Antibody mutations at the interface with a Neisseriaceae toxin

The target is the cytotoxic translational repressor of a toxin-antitoxin stability system from Neisseriaceae.

Target sequence: MPKVFWTPKATKQLLKIDPKNRAAISNKAKSLSAFPDVEADIKKMAGMADTYRLRVGNYRLIFQWQKNQEPHIIEIQQVETRQSVYKN

Starting Fv, numbered sequentially along each chain: VH: EVQLVESGGGLVKPGGSLRLSCAASGFTFSDYWMHWVRQTPEKRLEWVATISKDGGSTYFPDSVKGRFTISRDNAKNSLYLQMNSLRAEDTAVYYCARRYYDPLLFSDGGMDVWGQGTTVTVSS VL: DIVMTQTPLSLSVTPGQPASISCKSSQRPKYKYMRNLLNWYLQKPGQSPQLLIYYLLLRFSGVPDRFSGSGSGTDFTLKISRVEAEDVGVYYCMQKLDNRYTFGGGTKVEIK

Computed backbone of the complex, before any changes:
């Protein structure tokens, strides 16, 4: 099963989010230990090697699946709100 | 109030044995991994043992492996360190410490609660 | 075995001035997540060590925001933006690798 971890950047981003949404995001991120066999809103990102996004409500996690080792690594690289920029 | 209280320190001759105890209170002891950490007279901190929450896994540095045994009694909220074949370099203040685990990051966060320490002196 | 080397061994700081403490690891862990398992502790005079920083950069509960951690690879830094009297003591870094824990040698911080 993949090892899931947070980059320092993603950790800082997570901690800026209110506690309720922070916990929801973290719980959904924990399910990535079953990736790719996860029933969630996940999409592969074009033009980026083995990079995916997971949507959790108004937030998205950008993660990379690193398959060149055992166990595989799921590196969570960013946590951001995707929709606030475009809702005006 | 979360507390850890060490006891059992004392003066012992090289080659001797000593058993340290750590009494835990104010938290659910059986939910936590526990450590022993010592501080030498030169004020260096040295990790000496770790035990899993159920006692099933233990870890030691090479410097004490085979001489020290860590154990716990979850019913008594107690952690123990059995020290055998003691050497002068084992002279230190011995702390018990609780592992902090960050559930948001699924990560070991180190040692968030420390006792006051108990002094072990190994001298001829 | 990992060796964690701290510099300086001691520093004397005028109150309100910044301080910076370096910690260097003798080994580069294979995976990035292993490198993030770095802590900073403060031992105030007559007290047990207390956790300040974990996961490279996270302040433990109750730690003032004048403390910050950073680093990459084998080089790590603790910064205190404005040193106060209660910050006096010995600071230790600690790295976890393969279920083993290694402390740095300590840095004594004093008020000038």
């Amino acid at each position: 099963m993949p090892k899931v971890f947070w980059t320092p950047k993603a950790t800082k981003q997570l901690l800026k989010i209110d506690p309720k949404n922070r916990a929801a995001i973290s719980n959904k991120a924990k399910s990535l230990s079953a990736f790719p066999d996860v029933e969630a809103d996940i999409k592969k990102m074009a033009g980026m090697a083995d990079t995916y996004r997971l949507r959790v409500g108004n937030y998205r996690l950008i993660f990379q699946w690193q398959k060149n080792q055992e166990p595989h690594i799921i590196e969570i690289q960013q946590v951001e709100t995707r929709q606030s920029v475009y809702k005006n | 109030e979360v507390q850890l209280v060490e006891s059992g320190g004392g003066l012992v001759k090289p080659g001797g044995s000593l058993r340290l105890s750590c009494a835990a209170s104010g938290f659910t002891f059986s939910d936590y991994w526990m450590h022993w950490v010592r501080q030498t007279p030169e004020k260096r901190l040295e990790w000496v043992a770790t035990i899993s929450k159920d006692g099933g896994s233990t870890y030691f540095p090479d410097s004490v492996k085979g001489r020290f045994t860590i154990s716990r009694d979850n019913a008594k909220n107690s952690l123990y360190l059995q020290m055998n074949s003691l050497r002068a370099e084992d002279t230190a203040v011995y702390y018990c410490a609780r592992r902090y685990y960050d559930p948001l990051l699924f990560s070991d966060g180190g040692m968030d609660v420390w006792g006051q320490g108990t002094t072990v002196t190994v001298s001829s | 075995d990992i060796v964690m080397t701290q510099t300086p061994l001691s520093l004397s700081v005028t109150p309100g001035q910044p301080a910076s403490i370096s910690c260097k690891s003798s080994q580069r862990p294979k995976y990035k997540y292993m490198r993030n398992l770095l802590n900073w502790y403060l031992q105030k005079p007559g007290q047990s060590p207390q956790l300040l920083i974990y996961y490279l950069l996270l302040r433990f509960s109750g730690v003032p925001d004048r403390f910050s951690g950073s680093g990459s690879g084998t080089d790590f830094t603790l910064k205190i933006s404005r040193v106060e009297a209660e910050d006096v003591g010995v600071y230790y870094c600690m790295q976890k690798l393969d279920n083993r824990y290694t402390f740095g040698g300590g840095t004594k911080v004093e008020i000038k």

Structures and binding changes are computed rather than measured, with each variant judged by the score a structure prediction model gives its interface.

1. The first variant combines VH F106→Y with VL K32→N, Y33→T and N36→F. Originally, these residues respectively touch target W6, A29 and K30; F5 and, through a salt bridge, E75; K3, F5 and I73; and P8. By the score, it is far inferior to the starting Fv, which remains the working design. No reliable complex emerges, and no single mutation can be blamed.

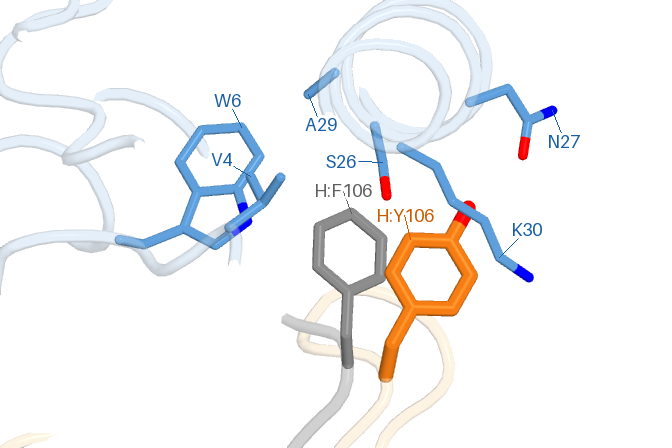
VH F106→Y overlaid on the earlier pose near target W6, A29 and K30, with the old side chain gray, the new orange and target residues blue. Throughout, dashed lines are the polar contacts of just the one model drawn; the description keeps to bonds found in a majority of the models.

2. VL Y31→N changes a CDR-L1 ring that rests against target Q69. The variant scores as inferior, and its placement is uncertain. Asparagine probably cannot match the ring's reach and packing surface.

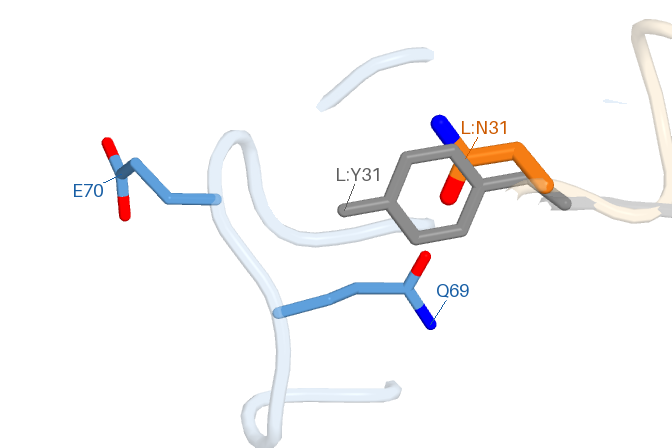
VL Y31→N beside target Q69 and E70.

3. VH L104→W and F106→Q accompany VL L56→W and L58→I. In CDR-H3, VH L104 contacts target R22 and makes backbone hydrogen bonds to W6 and S26, while VH F106 meets target W6, A29 and K30. In CDR-L2, VL L56 grazes target P8, and VL L58 meets target T11 and L15. The result is far inferior, with no dependable structure. Crowding or lost hydrophobic packing could contribute.

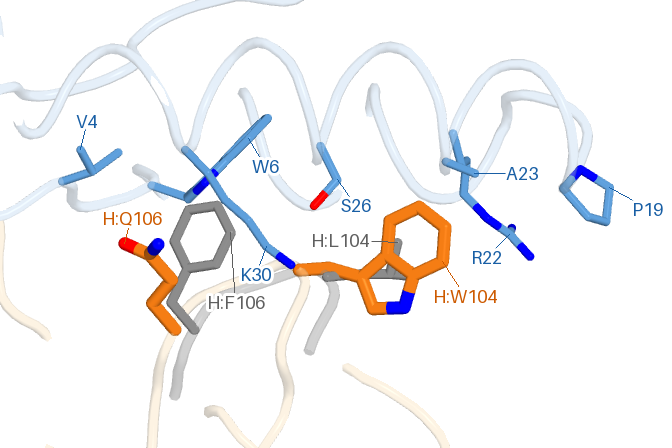
VH L104→W and F106→Q near target W6, R22, S26 and K30.

4. VL N36→R replaces a small amide lying against target P8. The score marks it far inferior. Its contacts are unresolved, but a long, charged side chain plausibly fits poorly so near the target backbone.

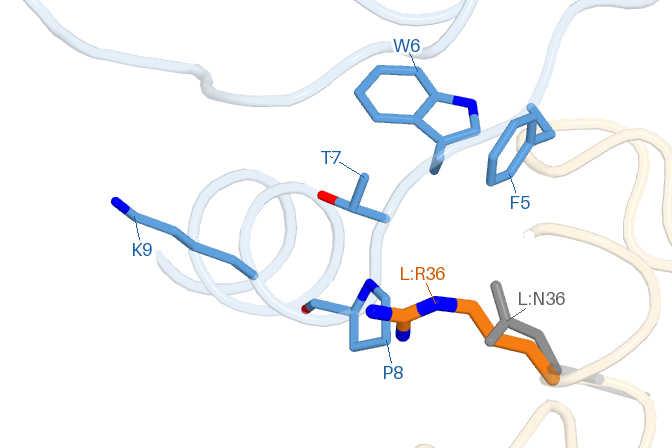
VL N36→R overlaid on the earlier pose near target W6, T7 and P8.

5. VH L105→Y alters the leucine nestled against target W6 and T11. This variant is far inferior and cannot be placed reliably. The site may suit a compact aliphatic group better than a rigid ring with a polar tip.

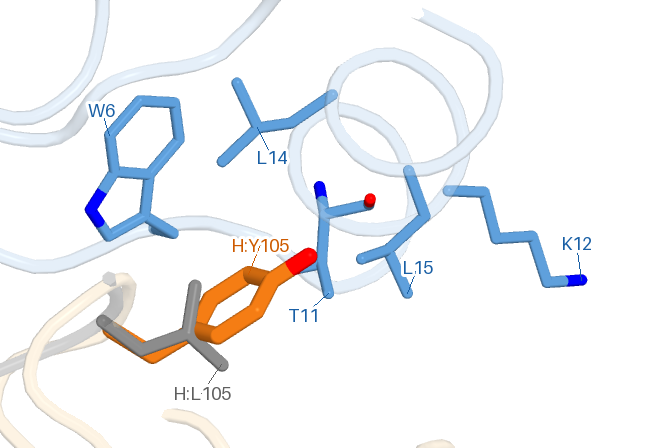
VH L105→Y overlaid on the earlier pose near target W6 and T11.

6. VL Y33→R exchanges the ring contacting target K3, F5 and I73. By the score it is far inferior, leaving the binding geometry uncertain. Arginine likely covers the hydrophobic pair poorly and brings positive charge near target K3.

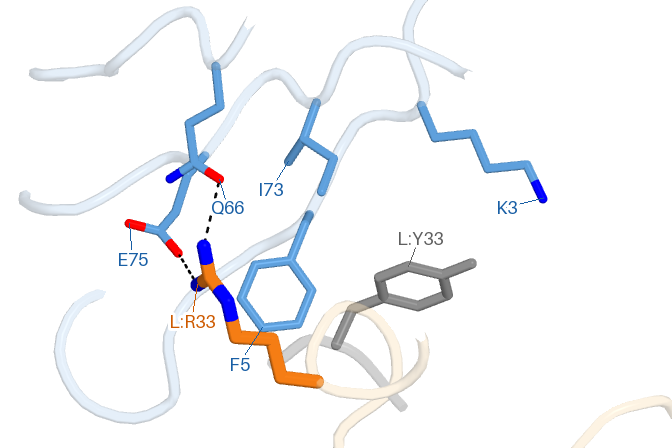
VL Y33→R near target K3, F5 and I73.

7. VL R35→I changes a CDR-L1 residue with no consistent target contact. The variant is superior by the score and becomes the working design. Isoleucine also makes no consistent contact, but VH L104 and F106 now lean on target S26, and VL N36 trades packing against target P8 for a hydrogen bond to the W6 backbone. VH L104 loses its own bond to target W6. The benefit seems indirect, perhaps through loop shape or reduced positive charge facing a lysine-rich target.

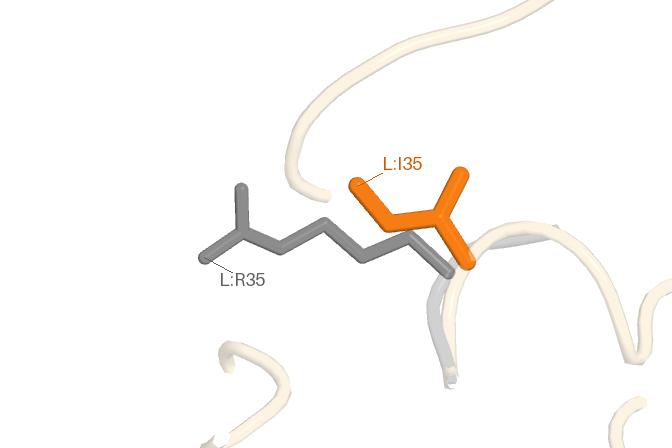
VL R35→I, with no target residue close enough to draw.

8. VH L104→Q and F106→N join VL K32→N and Y33→F. The original VH pair covers target V4, W6, R22, S26, A29 and K30; the VL pair engages target K3, F5, I73 and E75. The combination is far inferior to the working design and yields no trustworthy complex. Making two hydrophobic residues polar while removing a salt bridge may be too costly.

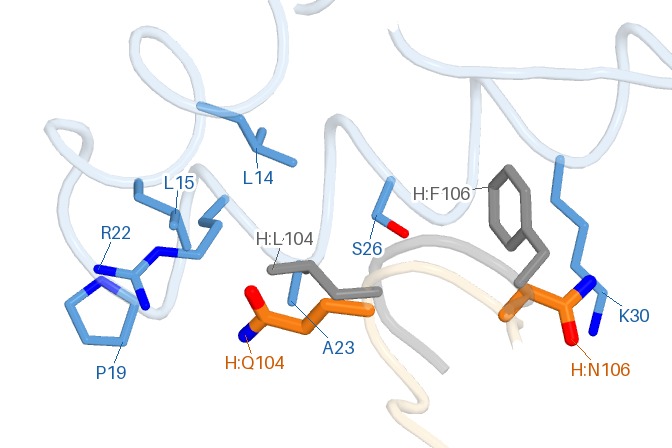
VH L104→Q and F106→N overlaid on the earlier pose near target R22, S26 and K30.

9. VH F106→M, VL Y33→D and VL L56→I alter, respectively, packing around target W6, packing around F5 and a glancing contact with P8. The variant scores as far inferior, with its position unresolved. Aspartate against hydrophobic target F5 and I73 is one plausible cause.

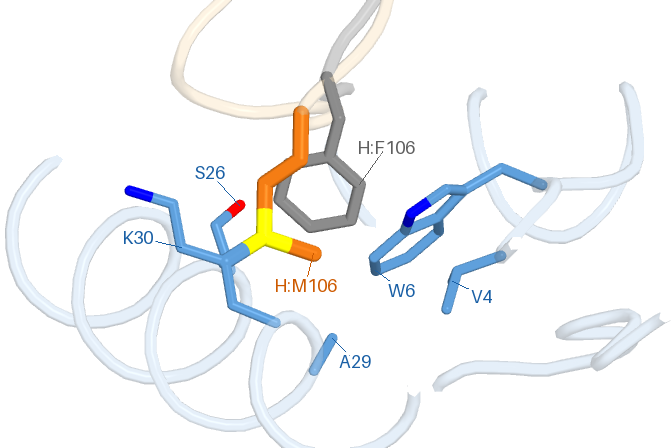
VH F106→M near target V4, W6 and K30.

10. VH L104→Y comes with VL Y33→W and Y55→N. The leucine contacts target R22 and S26, VL Y33 covers target K3, F5 and I73, and VL Y55 hydrogen-bonds to the target W6 backbone. Far inferior by the score, this variant has no reliable placement. The larger rings may crowd their sites, and asparagine may fall short of the backbone.

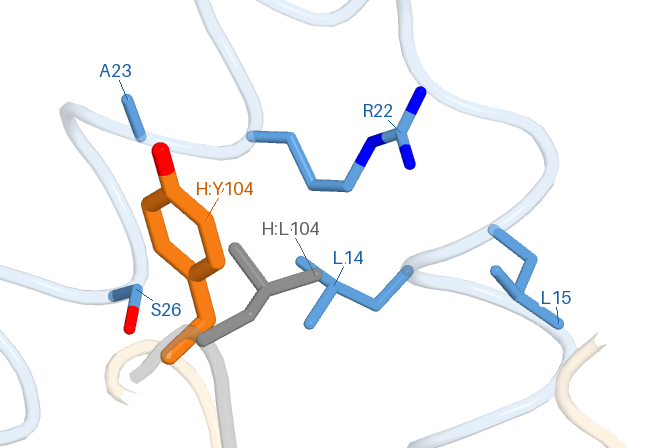
VH L104→Y near target L14, R22 and S26.

11. VL N36→Y replaces the amide bonded to the target W6 backbone. The outcome is inferior. Tyrosine lies against target W6, T7 and P8 and hydrogen-bonds to E75, but VL K32 loses its salt bridge to that glutamate, and VL Y33 loses target K3. The new contacts apparently do not repay those displaced.

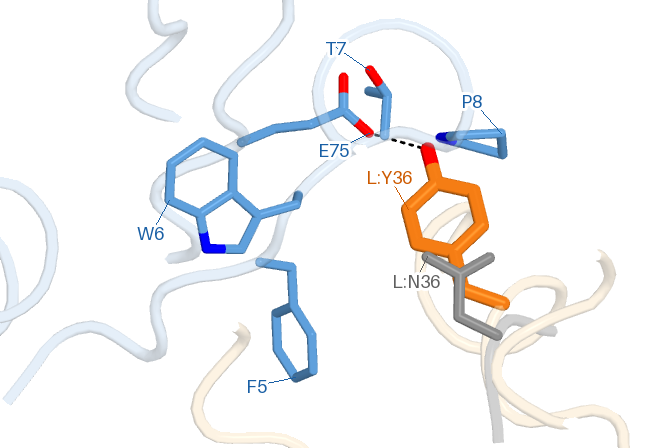
VL N36→Y near target W6, T7, P8 and E75.

12. VH F106→G removes the ring touching target V4, W6, S26, A29 and K30. The score rates it far inferior, and no clear binding arrangement emerges. In this background, glycine probably leaves a gap or loosens the loop.

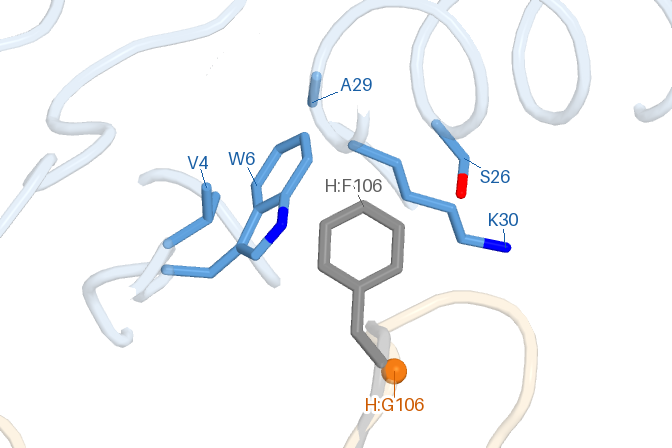
VH F106→G near target W6, S26 and A29.

13. VL L58→N puts an amide where leucine meets target T11 and L15. It proves far inferior, with uncertain contacts. Since the two side chains are of broadly similar size, this helix face likely prefers a nonpolar partner.

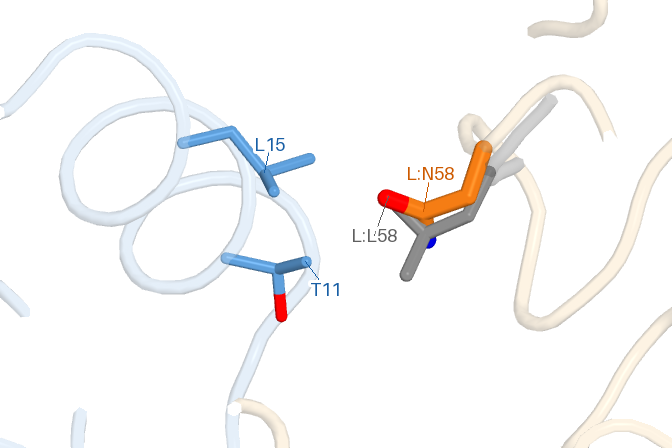
VL L58→N beside target T11 and L15.

14. VH F106→G returns with VL K32→E, M34→Q and K96→E. The phenylalanine covers the patch around target W6, and VL K32 touches target F5 and pairs with E75; the other two lack consistent contacts. This variant is superior by the score, and all four mutations enter the working design. The binder shifts: glycine only grazes target V4 and K30, while VH P103 and L105 gain backbone hydrogen bonds to target K30 and W6, respectively. VL E32 meets target T7 and makes a backbone hydrogen bond to E75. Some contacts disappear, including VH L105 with target T11. Because glycine alone is far inferior, the VL mutations evidently compensate, perhaps through lower positive charge and the new fit, though their shares cannot be separated.

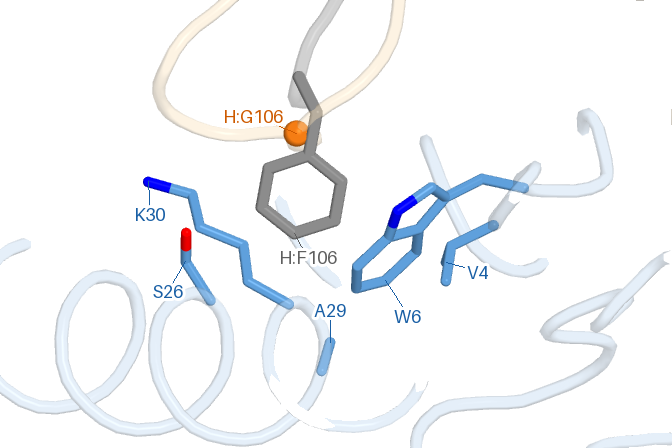
VH F106→G near target V4, W6 and K30.

15. VH R99→E and S107→V accompany VL D98→N. VH R99 sits near the like-charged target K3, VH S107 brushes target V4 and F5, and VL D98 has no regular partner. The score is superior, so all three carry forward. Valine lightly touches target V4, F5 and W6, and the other two make no consistent contact; VL Y55 loses its packing against target W6. Relief of repulsion and a more hydrophobic surface are both possible explanations.

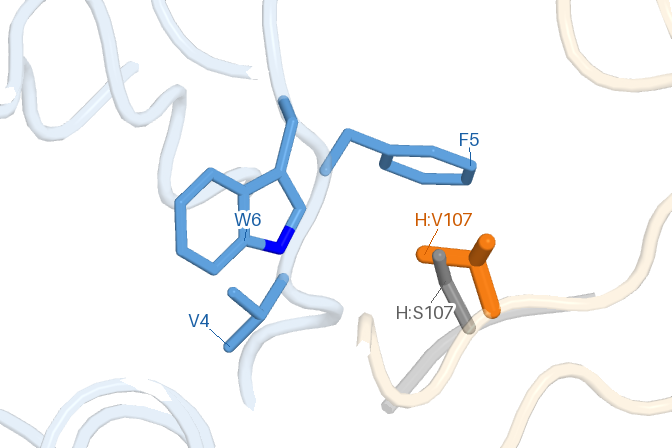
VH S107→V beside target V4, F5 and W6.

16. VH L105→K and G106→A are combined with VL Y33→T. The leucine packs and bonds with target W6, and the glycine skims target V4 and K30. The tyrosine covers target F5, I73 and E75, with hydrogen bonds to Q69 and E75. The variant is far inferior and lacks a dependable structure. A buried charge, a stiffer loop or the missing ring could each matter.

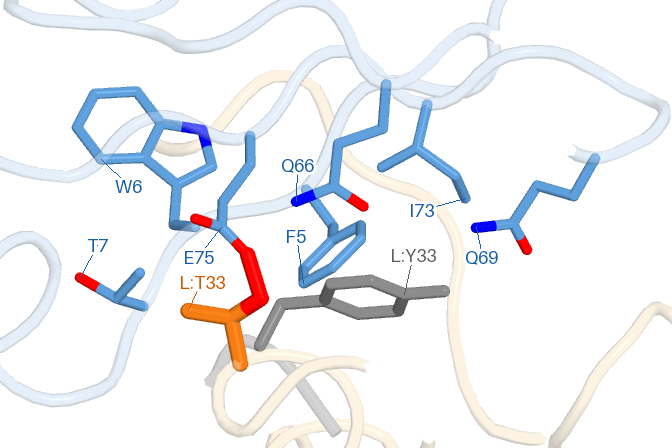
VL Y33→T near target F5, Q69, I73 and E75.

17. VL E32→S shortens a residue that touches target T7 and makes a backbone hydrogen bond to E75. By the score it is far inferior. Serine keeps both interactions, and VL Y55 regains packing against target W6, so the contacts do not explain the result. The lost negative charge may matter.

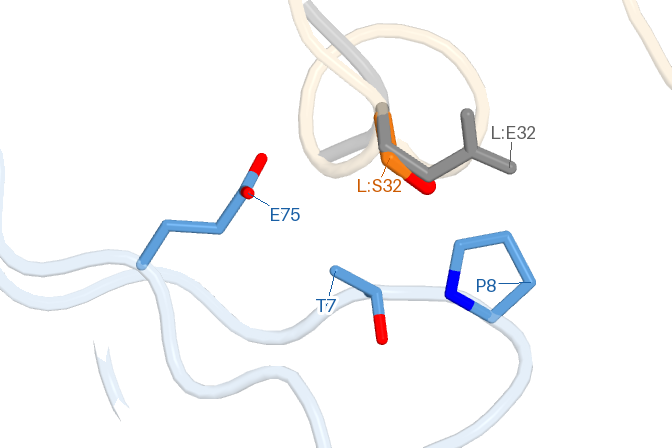
VL E32→S near target T7, P8 and E75.

The best design is variant 15, far superior to the start by the score, with a confidently predicted interface. It carries VH R99→E, F106→G and S107→V, and VL K32→E, M34→Q, R35→I, K96→E and D98→N.

Final sequence: VH: EVQLVESGGGLVKPGGSLRLSCAASGFTFSDYWMHWVRQTPEKRLEWVATISKDGGSTYFPDSVKGRFTISRDNAKNSLYLQMNSLRAEDTAVYYCAREYYDPLLGVDGGMDVWGQGTTVTVSS VL: DIVMTQTPLSLSVTPGQPASISCKSSQRPKYEYQINLLNWYLQKPGQSPQLLIYYLLLRFSGVPDRFSGSGSGTDFTLKISRVEAEDVGVYYCMQELNNRYTFGGGTKVEIK

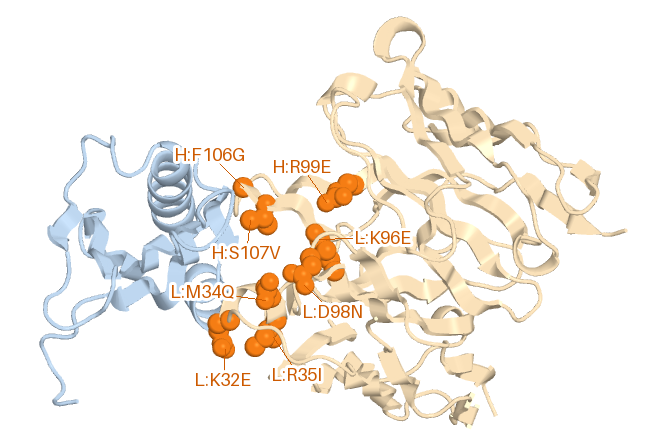
The final complex, with the target pale blue, the binder pale orange and side chains differing from the start as orange spheres.

The predictions favor a binder that combines hydrophobic packing with backbone hydrogen bonds. In VH, this means P103 bonding to target K30, leucine at 104 against target L14 and R22, and leucine at 105 against target W6. In VL, they favor tyrosine at 31 near target Q69, glutamate at 32, tyrosine at 33 over target F5 and I73, and leucine at 58 on target L15. The small amide of VL N36 and the tyrosine at VL 55 bond to the target backbone. Support for VH L104 and VL Y55 is less direct, since they change only in combinations, and VH P103 is never varied.

The predictions also lean toward less positive charge around the interface. They disfavor bulky residues at VL 36, tyrosine at VH 105, arginine at VL 33 and asparagine at VL 31 or 58. Glycine at VH 106 is favored only alongside the accompanying VL mutations.